# Substitutions in a minibinder against phosphohistidine phosphatase SixA

The target was phosphohistidine phosphatase SixA from *Nitrospira* sp.

Target sequence: MDCLFFRHGIAVERDTWTGEERRRPLTHKGRARTRQSGKGLLALRLTPTHILSSPLTRARQTAVILQALLEEPIAIRMTAALEPEADPQAICALLNTVPPDAFVWCIGHEPHLSATAGLLLTGTSCHGFALKKAGACLIHVDHRMRPGTGRLDWWLTASQLRALA

Starting binder sequence: SVDEKEAEKLADKLMELAEEKSEEGDPRLAMLLARISIALDNAFDPDFDKSEAFFFFGGFDSEEDIQKLAEYGESFV

Computed backbone of the complex, before any changes:
Amino acid sequence: MDCLFFRHGIAVERDTWTGEERRRPLTHKGRARTRQSGKGLLALRLTPTHILSSPLTRARQTAVILQALLEEPIAIRMTAALEPEADPQAICALLNTVPPDAFVWCIGHEPHLSATAGLLLTGTSCHGFALKKAGACLIHVDHRMRPGTGRLDWWLTASQLRALA
Amino acid sequence: SVDEKEAEKLADKLMELAEEKSEEGDPRLAMLLARISIALDNAFDPDFDKSEAFFFFGGFDSEEDIQKLAEYGESFV
């Protein structure tokens, strides 16, 4: 299984947002930058079979923008397992229900995504991993999604992805 | 003519509608609405490749064409 972990794009700042935190949306610049990062993924020939997203507005909007770049209408599955406060093992358990030859895009949040990546790569949470907004990493797992079973293929910032488009 | 703030407001409404259609299990409509929203977000960005917008919207490549998209999007209100 190949898993791409994508951090949501630039959202409206918390200090200026007066609505519910779960509904804090991407900025217009954040949507544009997210699209540019997504074009970088396509330049790497990375087309998913499955798309999973946190249900928070900023992640949903990110997922919808990435979906819009694809040739085929791949449905987005919303899951609480990608929410900011979710247990990293919850998304691993969910991914174990997906076909083992799948290529899954997971749209979520920091520090949850980097904690999940650290768990897959090292067997435990660790410091030093950080995804930028609209940045991504690609992890391969040959067998079950379990702690320490992952191999890191790459880790790219949003600006690096945009440079590839 | 549609100014940048009107285009951004319409892009917001279209993005919201795309999210709704995705949650309803209609990814094809969600993708079309998101593409229109993205084109509006980038309408005044000189680096935006307008040929992408041409492919999806019947060849718009001017301020007049952007205004037509804004008027079209208003029908979703």
């Amino acid at each position: 299984m190949d898993c791409l972990f994508f951090r949501h794009g630039i959202a409206v700042e918390r200090d200026t947002w007066t609505g519910e935190e779960r509904r804090r949306p991407l900025t217009h610049k954040g949507r544009a930058r997210t699209r540019q990062s997504g074009k970088g993924l396509l330049a790497l020939r990375l087309t998913p079979t499955h798309i999973l997203s946190s249900p928070l507005t900023r992640a949903r909007q990110t997922a919808v923008i990435l979906q819009a770049l694809l040739e085929e209408p791949i449905a987005i599955r919303m899951t609480a397992a990608l929410e900011p406060e979710a247990d990293p093992q919850a998304i691993c358990a969910l991914l174990n229900t997906v076909p083992p030859d799948a290529f899954v895009w997971c749209i979520g949040h920091e520090p949850h995504l980097s904690a999940t990546a650290g768990l897959l790569l090292t067997g435990t949470s660790c410091h030093g991993f950080a995804l930028k907004k609209a940045g991504a990493c690609l992890i391969h797992v040959d067998h079950r999604m379990r702690p320490g079973t992952g191999r890191l293929d790459w880790w790219l910032t949003a600006s690096q992805l945009r440079a590839l488009a | 003519s549609v100014d940048e703030k009107e285009a951004e407001k319409l892009a917001d409404k279209l993005m919201e509608l795309a999210e709704e259609k995705s949650e309803e299990g209609d990814p094809r409509l969600a993708m079309l609405l998101a593409r229109i929203s993205i084109a509006l977000d980038n309408a005044f960005d000189p680096d935006f490749d307008k040929s992408e917008a041409f492919f999806f919207f019947g060849g718009f490549d001017s301020e007049e064409d952007i205004q037509k998209l804004a008027e079209y999007g208003e029908s979703f209100v």

Every structure and every effect on binding described here was computed by a model, and none was measured.

## Variant 1: S22->E

S22->E, in the binder's first helix, made the design far less likely to bind, by the model. S22 had only grazed target V64, Q67 and I76, and with glutamate there the binder could not be placed reliably. A small side chain probably fitted where a longer, charged one was crowded against largely nonpolar neighbours. The starting design remained the incumbent, the best design so far and the parent of the next variant.

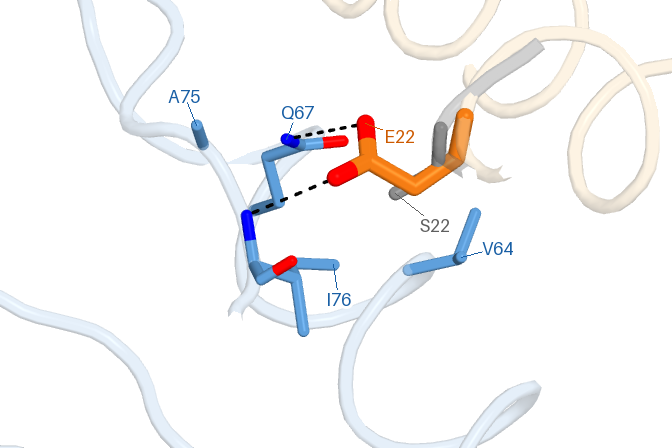
S22->E near target V64, Q67 and I76, with the old side chain in gray, the new one in orange and target residues in blue. Throughout, dashed lines are the polar contacts of just the one model drawn; only those that persist from model to model count as bonds in the text.

## Variant 2: E19->F

E19->F, also in helix 1, was predicted to be neutral and was not kept. E19 had formed a salt bridge with target R60 and a hydrogen bond with Q61. Phenylalanine instead lay against target R31, Q61, V64 and I65, and the binder shifted. Among other changes, the salt bridge to target R31 passed from binder D12 to E16. The new contacts apparently made up for the lost ones.

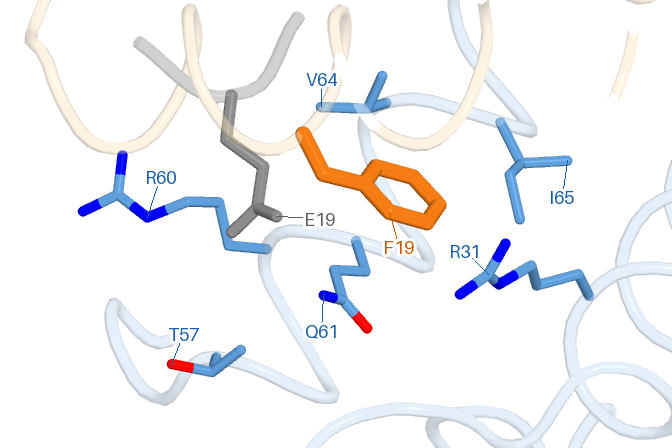
E19->F among target R31, R60, Q61, V64 and I65.

## Variant 3: M31->Q

Computed binding went down with M31->Q in helix 2, so the incumbent stayed. Methionine had rested against target Q67, A68, E72 and P73, whereas the glutamine variant had no dependable placement. The side chains are similar in length, which suggests that this patch preferred a nonpolar group to an amide, which needs hydrogen-bond partners once shielded from water.

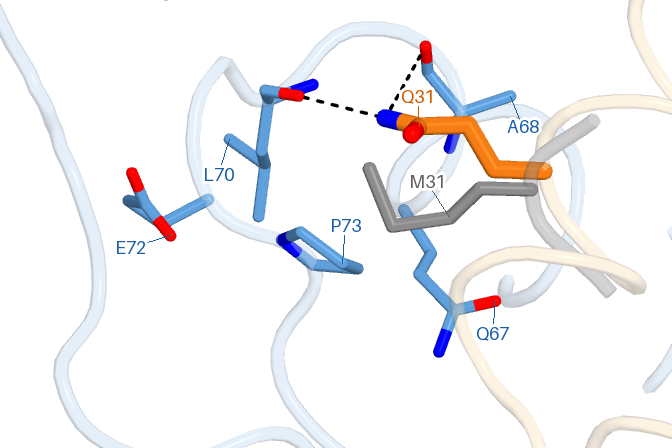
M31->Q beside target Q67, A68, E72 and P73.

## Variant 4: E19->H and E52->D

Pairing E19->H in helix 1 with E52->D in helix 3 gave a variant that ranked lower and was dropped. In the incumbent, E19 engaged target R60 and Q61, while E52 formed salt bridges with target R35 and K39. The variant's binding geometry was uncertain. Histidine lacks the negative charge and aspartate has less reach, so either substitution could have been responsible.

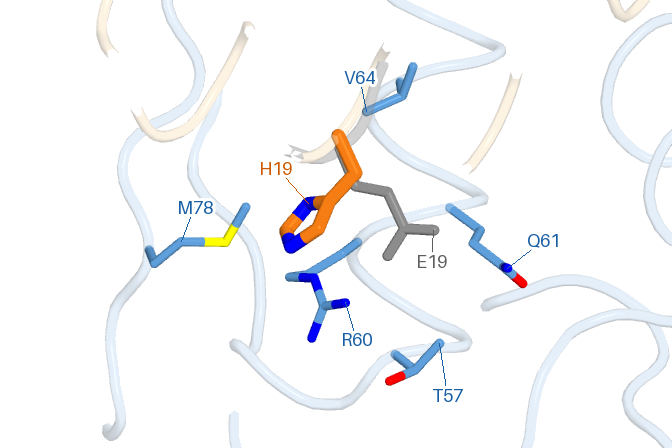
E19->H near target T57, R60, Q61 and V64.

## Variant 5: P27->I

P27->I, in helix 2, was predicted to be beneficial, and this variant became the incumbent. Isoleucine kept proline's contacts with target P73 and A75 and also reached Q67. Binder S22 gained a hydrogen bond to that same glutamine, although binder M31 lost target E72 and binder R35 lost its hydrogen bond to the target L70 backbone. The larger, branched side chain may have better filled the space where the target's helix gives way to a loop.

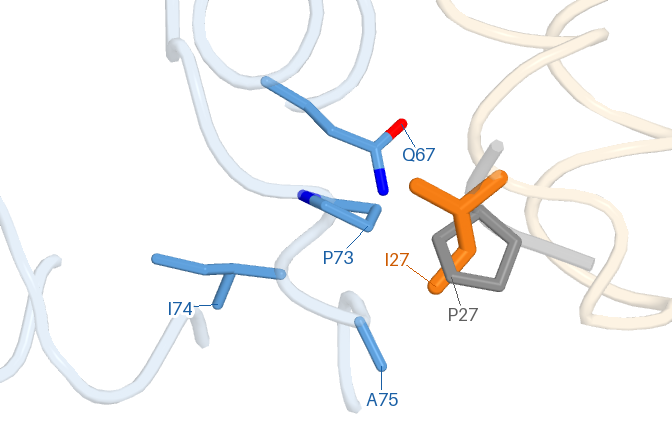
P27->I beside target Q67, P73 and A75.

## Variant 6: E8->I and R35->F

With E8->I in helix 1 and R35->F in helix 2, computed binding fell steeply, and neither was kept. E8 had leaned on target H28, and binder R35 had donated a hydrogen bond to the backbone of target A68. The model found no convincing arrangement for the variant. Phenylalanine's side chain cannot make that hydrogen bond, a plausible cause, but its effect was not separated from that of I8.

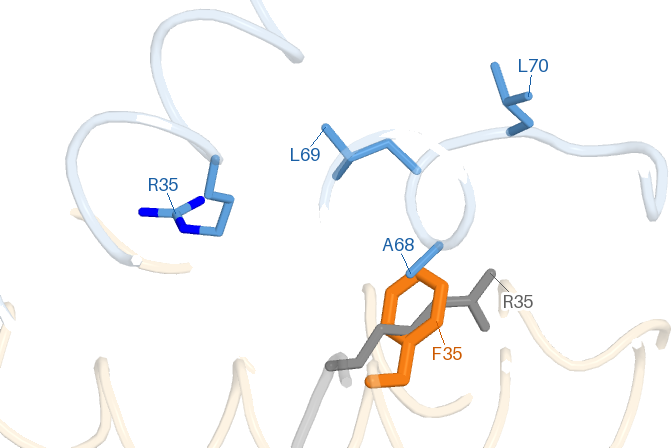
Binder R35->F near target R35, A68, L69 and L70.

## Variant 7: E23->Q and M31->Y

The combination of E23->Q in helix 1 and M31->Y in helix 2 ranked far lower, leaving the incumbent in place. E23 had paired with target R60, and M31 had fitted against target Q67, A68 and P73. No trustworthy pose emerged afterwards. Removing the charge could have weakened the pairing with R60, and a rigid tyrosine ring might not have fitted where flexible methionine did.

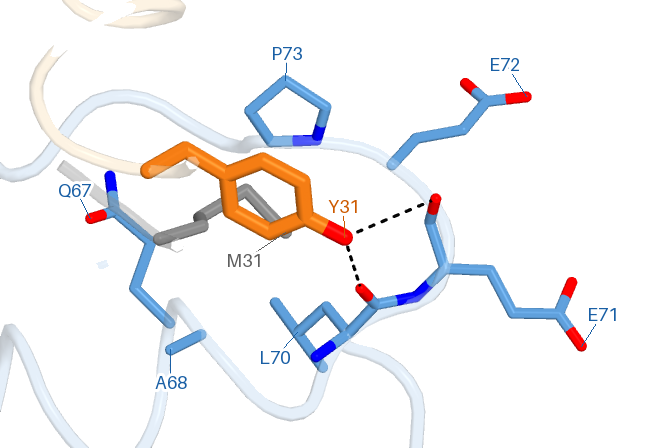
M31->Y among target Q67, A68, L70 and P73.

## Variant 8: F56->W

F56->W, in a binder loop, made the design far more likely to bind, by the model, and was carried forward alongside I27. Phenylalanine had made only glancing contact with target R35. Tryptophan settled against target L69, and binder R35 regained its hydrogen bond to the target L70 backbone. The larger indole ring probably covered a hydrophobic surface that the phenyl ring had not reached.

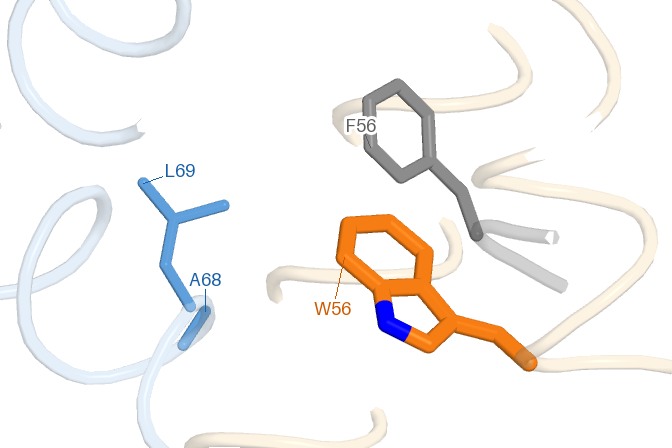
F56->W near target A68 and L69, with the old binder laid onto the new pose.

## Variant 9: M15->Q

The helix 1 substitution M15->Q was predicted to be strongly deleterious and was discarded. Methionine had stretched across target R31, Q61 and I65, but glutamine retained only R31. As at binder position 31, an amide seemed a poor replacement for a nonpolar chain of similar size, here probably because it offered little to the hydrophobic I65.

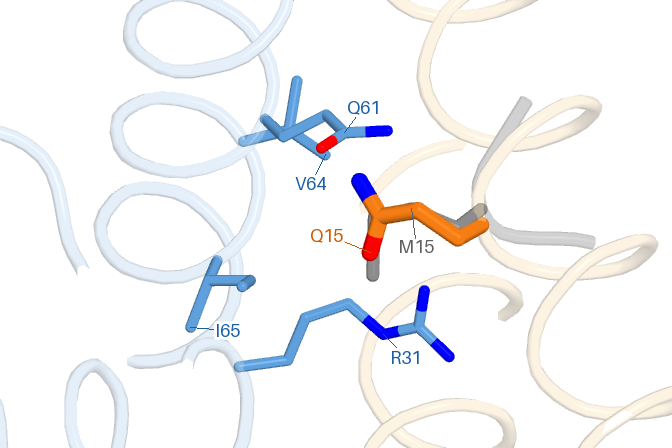
M15->Q among target R31, Q61, V64 and I65.

## Variant 10: E8->L and K9->E

The adjacent helix 1 substitutions E8->L and K9->E together lowered computed binding, and the incumbent stood. Leucine touched target H28 just as glutamate had, and position 9 had no lasting contact with the target in either form. Binder R28 even gained a salt bridge to target E72. The contacts did not explain the decline.

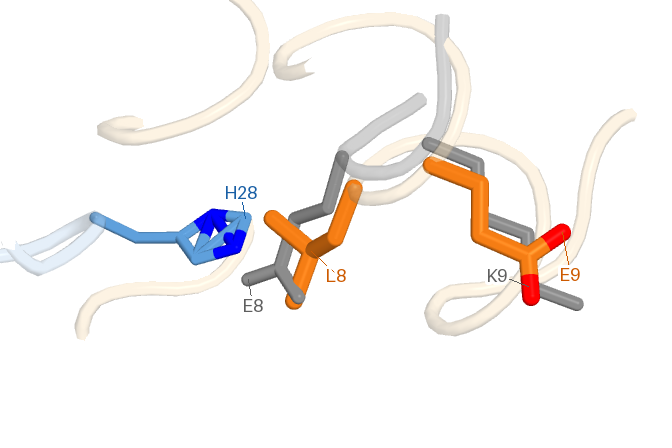
E8->L and K9->E with target H28.

## Variant 11: E8->T and E52->K

A variant carrying E8->T in helix 1 and E52->K in helix 3 ranked far below the incumbent and was set aside. Threonine still met target H28, but lysine lost E52's salt bridges with target R35 and K39. Binder W56 also came away from target L69, and binder R35 from the target L70 backbone. Repulsion between the new lysine and this basic patch was the likelier cause, though a contribution from T8 could not be excluded.

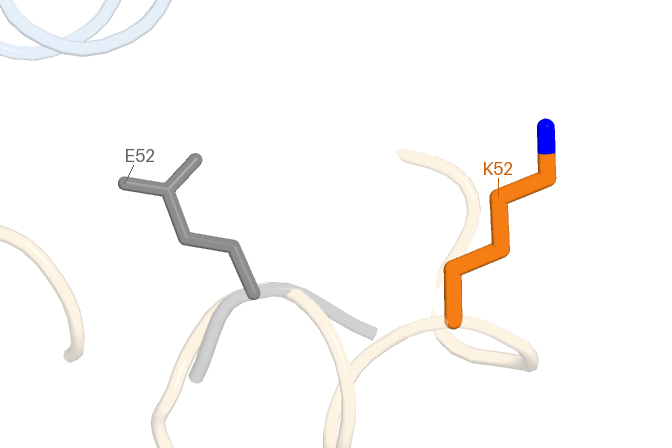
E52->K with the old binder laid onto the new pose and no target residue close enough to be drawn.

## Variant 12: N42->I

By the model, N42->I in helix 2 left the design less likely to bind, so the incumbent was unchanged. Asparagine had just brushed target A32 and R35, whereas isoleucine pressed against that arginine. Binder D47 gained a salt bridge with target K29, and binder F48 reached target A32. These gains did not account for the result, a reminder that added contacts need not improve a prediction.

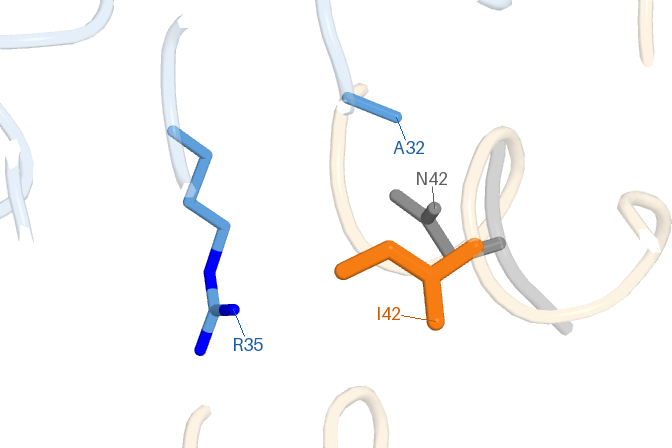
N42->I beside target A32 and R35.

## Variant 13: N42->I and F55->D

When N42->I was combined with the loop substitution F55->D, computed binding went up, and both entered the incumbent. F55 had made no consistent contact, but D55 formed salt bridges with target R35 and K39, while binder E52 gave up its bridge to K39. I42 now lay against target A32 as well as R35. Further salt bridges linked binder D45 and D47 to target K29, and binder R28 to target E72.

Since I42 alone had ranked lower, the comparison pointed to D55 as the helpful change, probably because its charge complemented the basic patch. D55 was never tried alone, so whether I42 helped in its company remained open.

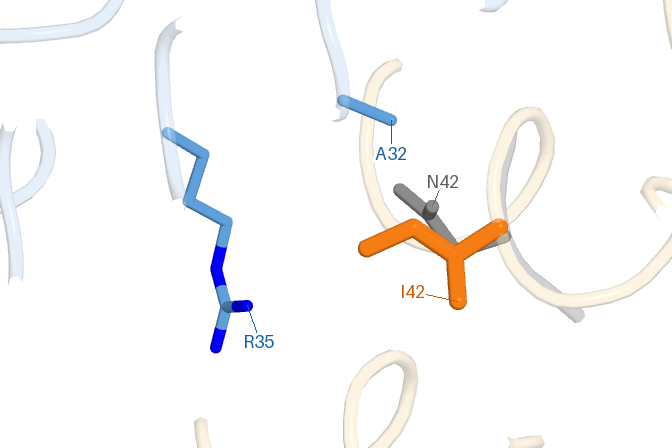
N42->I in the paired variant, with target A32 and R35.

## Variant 14: E19->R

Reversing a helix 1 charge with E19->R was predicted to be highly deleterious, and E19 was retained. Glutamate had bridged to target R60 and hydrogen-bonded to Q61, while the arginine variant could not be positioned with confidence. Loss of the acid seemed an insufficient reason, since phenylalanine had been neutral in an earlier background. A positive charge facing target R60 probably added repulsion.

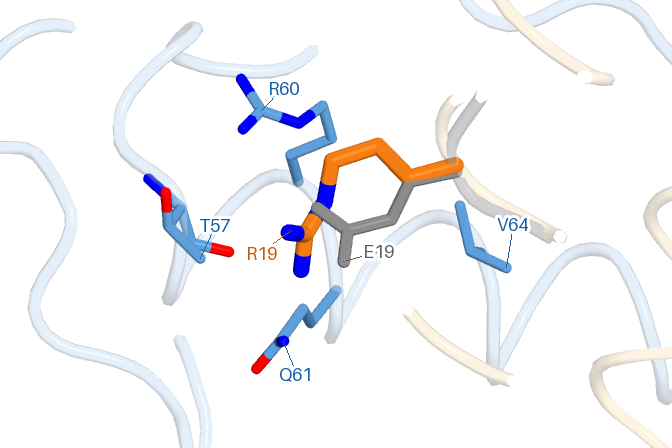
E19->R near target T57, R60, Q61 and V64, with the variant laid onto the earlier design's pose.

## Variant 15: D41->Y and F48->W

D41->Y in helix 2, together with F48->W in the following loop, sent computed binding sharply down, and neither was adopted. Tyrosine stayed against target H28 but lost aspartate's salt bridge with R31. Tryptophan kept F48's contacts with target A32, R33 and Q36 but lost K29, which also parted from binder D45. Packing elsewhere showed both gains and losses. Broken charge pairs and extra bulk could each have contributed, and the substitutions were not tested separately.

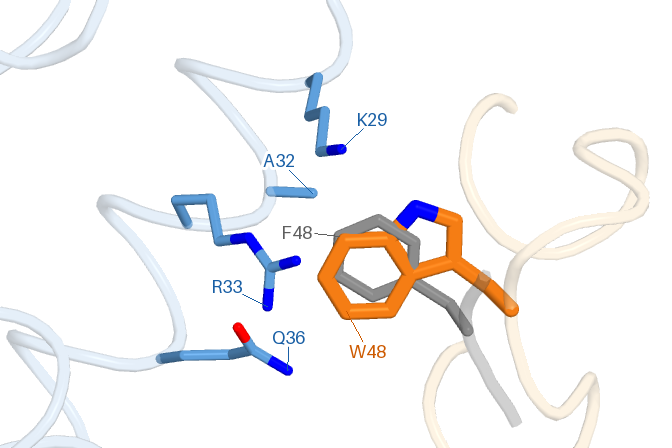
F48->W among target K29, A32, R33 and Q36.

## Variant 16: D41->E and I42->N

The helix 2 pair D41->E and I42->N ranked lower and was not carried forward. Glutamate preserved the salt bridge with target R31 and added a hydrogen bond to H28, while the restored asparagine again only skimmed target A32 and R35. Some contacts appeared elsewhere, but binder M15 lost target Q61, binder I38 lost target I65, and binder R28 lost target E72. The longer acid may have nudged the helix, or the isoleucine's packing may have been missed.

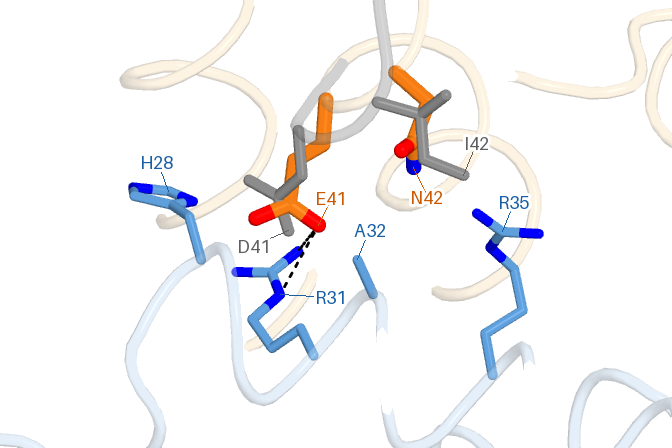
D41->E and I42->N beside target H28, R31, A32 and R35.

## Variant 17: E8->Y

E8->Y in helix 1 left computed binding about the same, and the incumbent kept E8. Tyrosine rested on target H28, as glutamate had. That such different side chains served equally suggested a tolerant position. It also hinted, without proof, that the partner substitutions drove the declines in variants 6, 10 and 11.

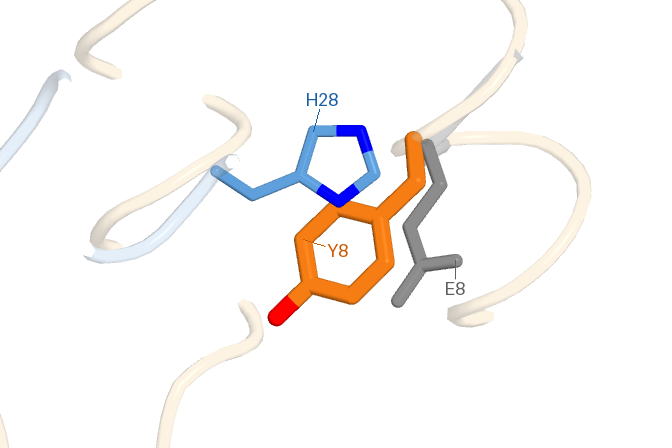
E8->Y beside target H28.

## The final design

The best design overall was variant 13, which carried P27->I, N42->I, F55->D and F56->W. It ranked far higher than the start, and its interface was predicted with confidence.

Final binder sequence: SVDEKEAEKLADKLMELAEEKSEEGDIRLAMLLARISIALDIAFDPDFDKSEAFDWFGGFDSEEDIQKLAEYGESFV

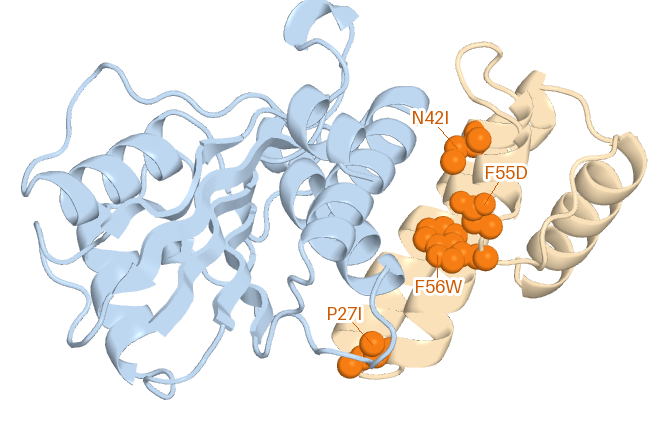
The whole final complex, with the target in pale blue, the binder in pale orange and the side chains that differ from the start as orange spheres.

## What this target wants from a binder

The predictions favored nonpolar side chains along the target surface running from Q61 to A75. Binder M15 and I38 met target I65, binder M31 and I27 covered the region around target Q67 and P73, and binder W56 reached target L69, with a large predicted gain. On the neighbouring target helix, binder I42 and F48 lay against A32, although I42 was not beneficial alone.

They also favored acids facing the target's basic residues: binder D12 and D41 at target R31, E19 at target R60, D45 and D47 at target K29, and D55 at target R35 and K39, with binder E52 hydrogen-bonding nearby. Binder arginines served where the target offered oxygen atoms, with R28 pairing with target E72 and R35 bonding to the backbone of target A68 and L70. Binder position 8 accepted tyrosine, and position 19 accepted phenylalanine with a shift in pose.

The clearest things to avoid, by the model, were glutamine in place of binder M15 or M31, glutamate at the small S22 site, and arginine at position 19. Lysine at 52 and the aromatic replacements at 31, 35, 41 and 48 also appeared in variants that ranked far lower, but only alongside another substitution, so the case against each was less certain.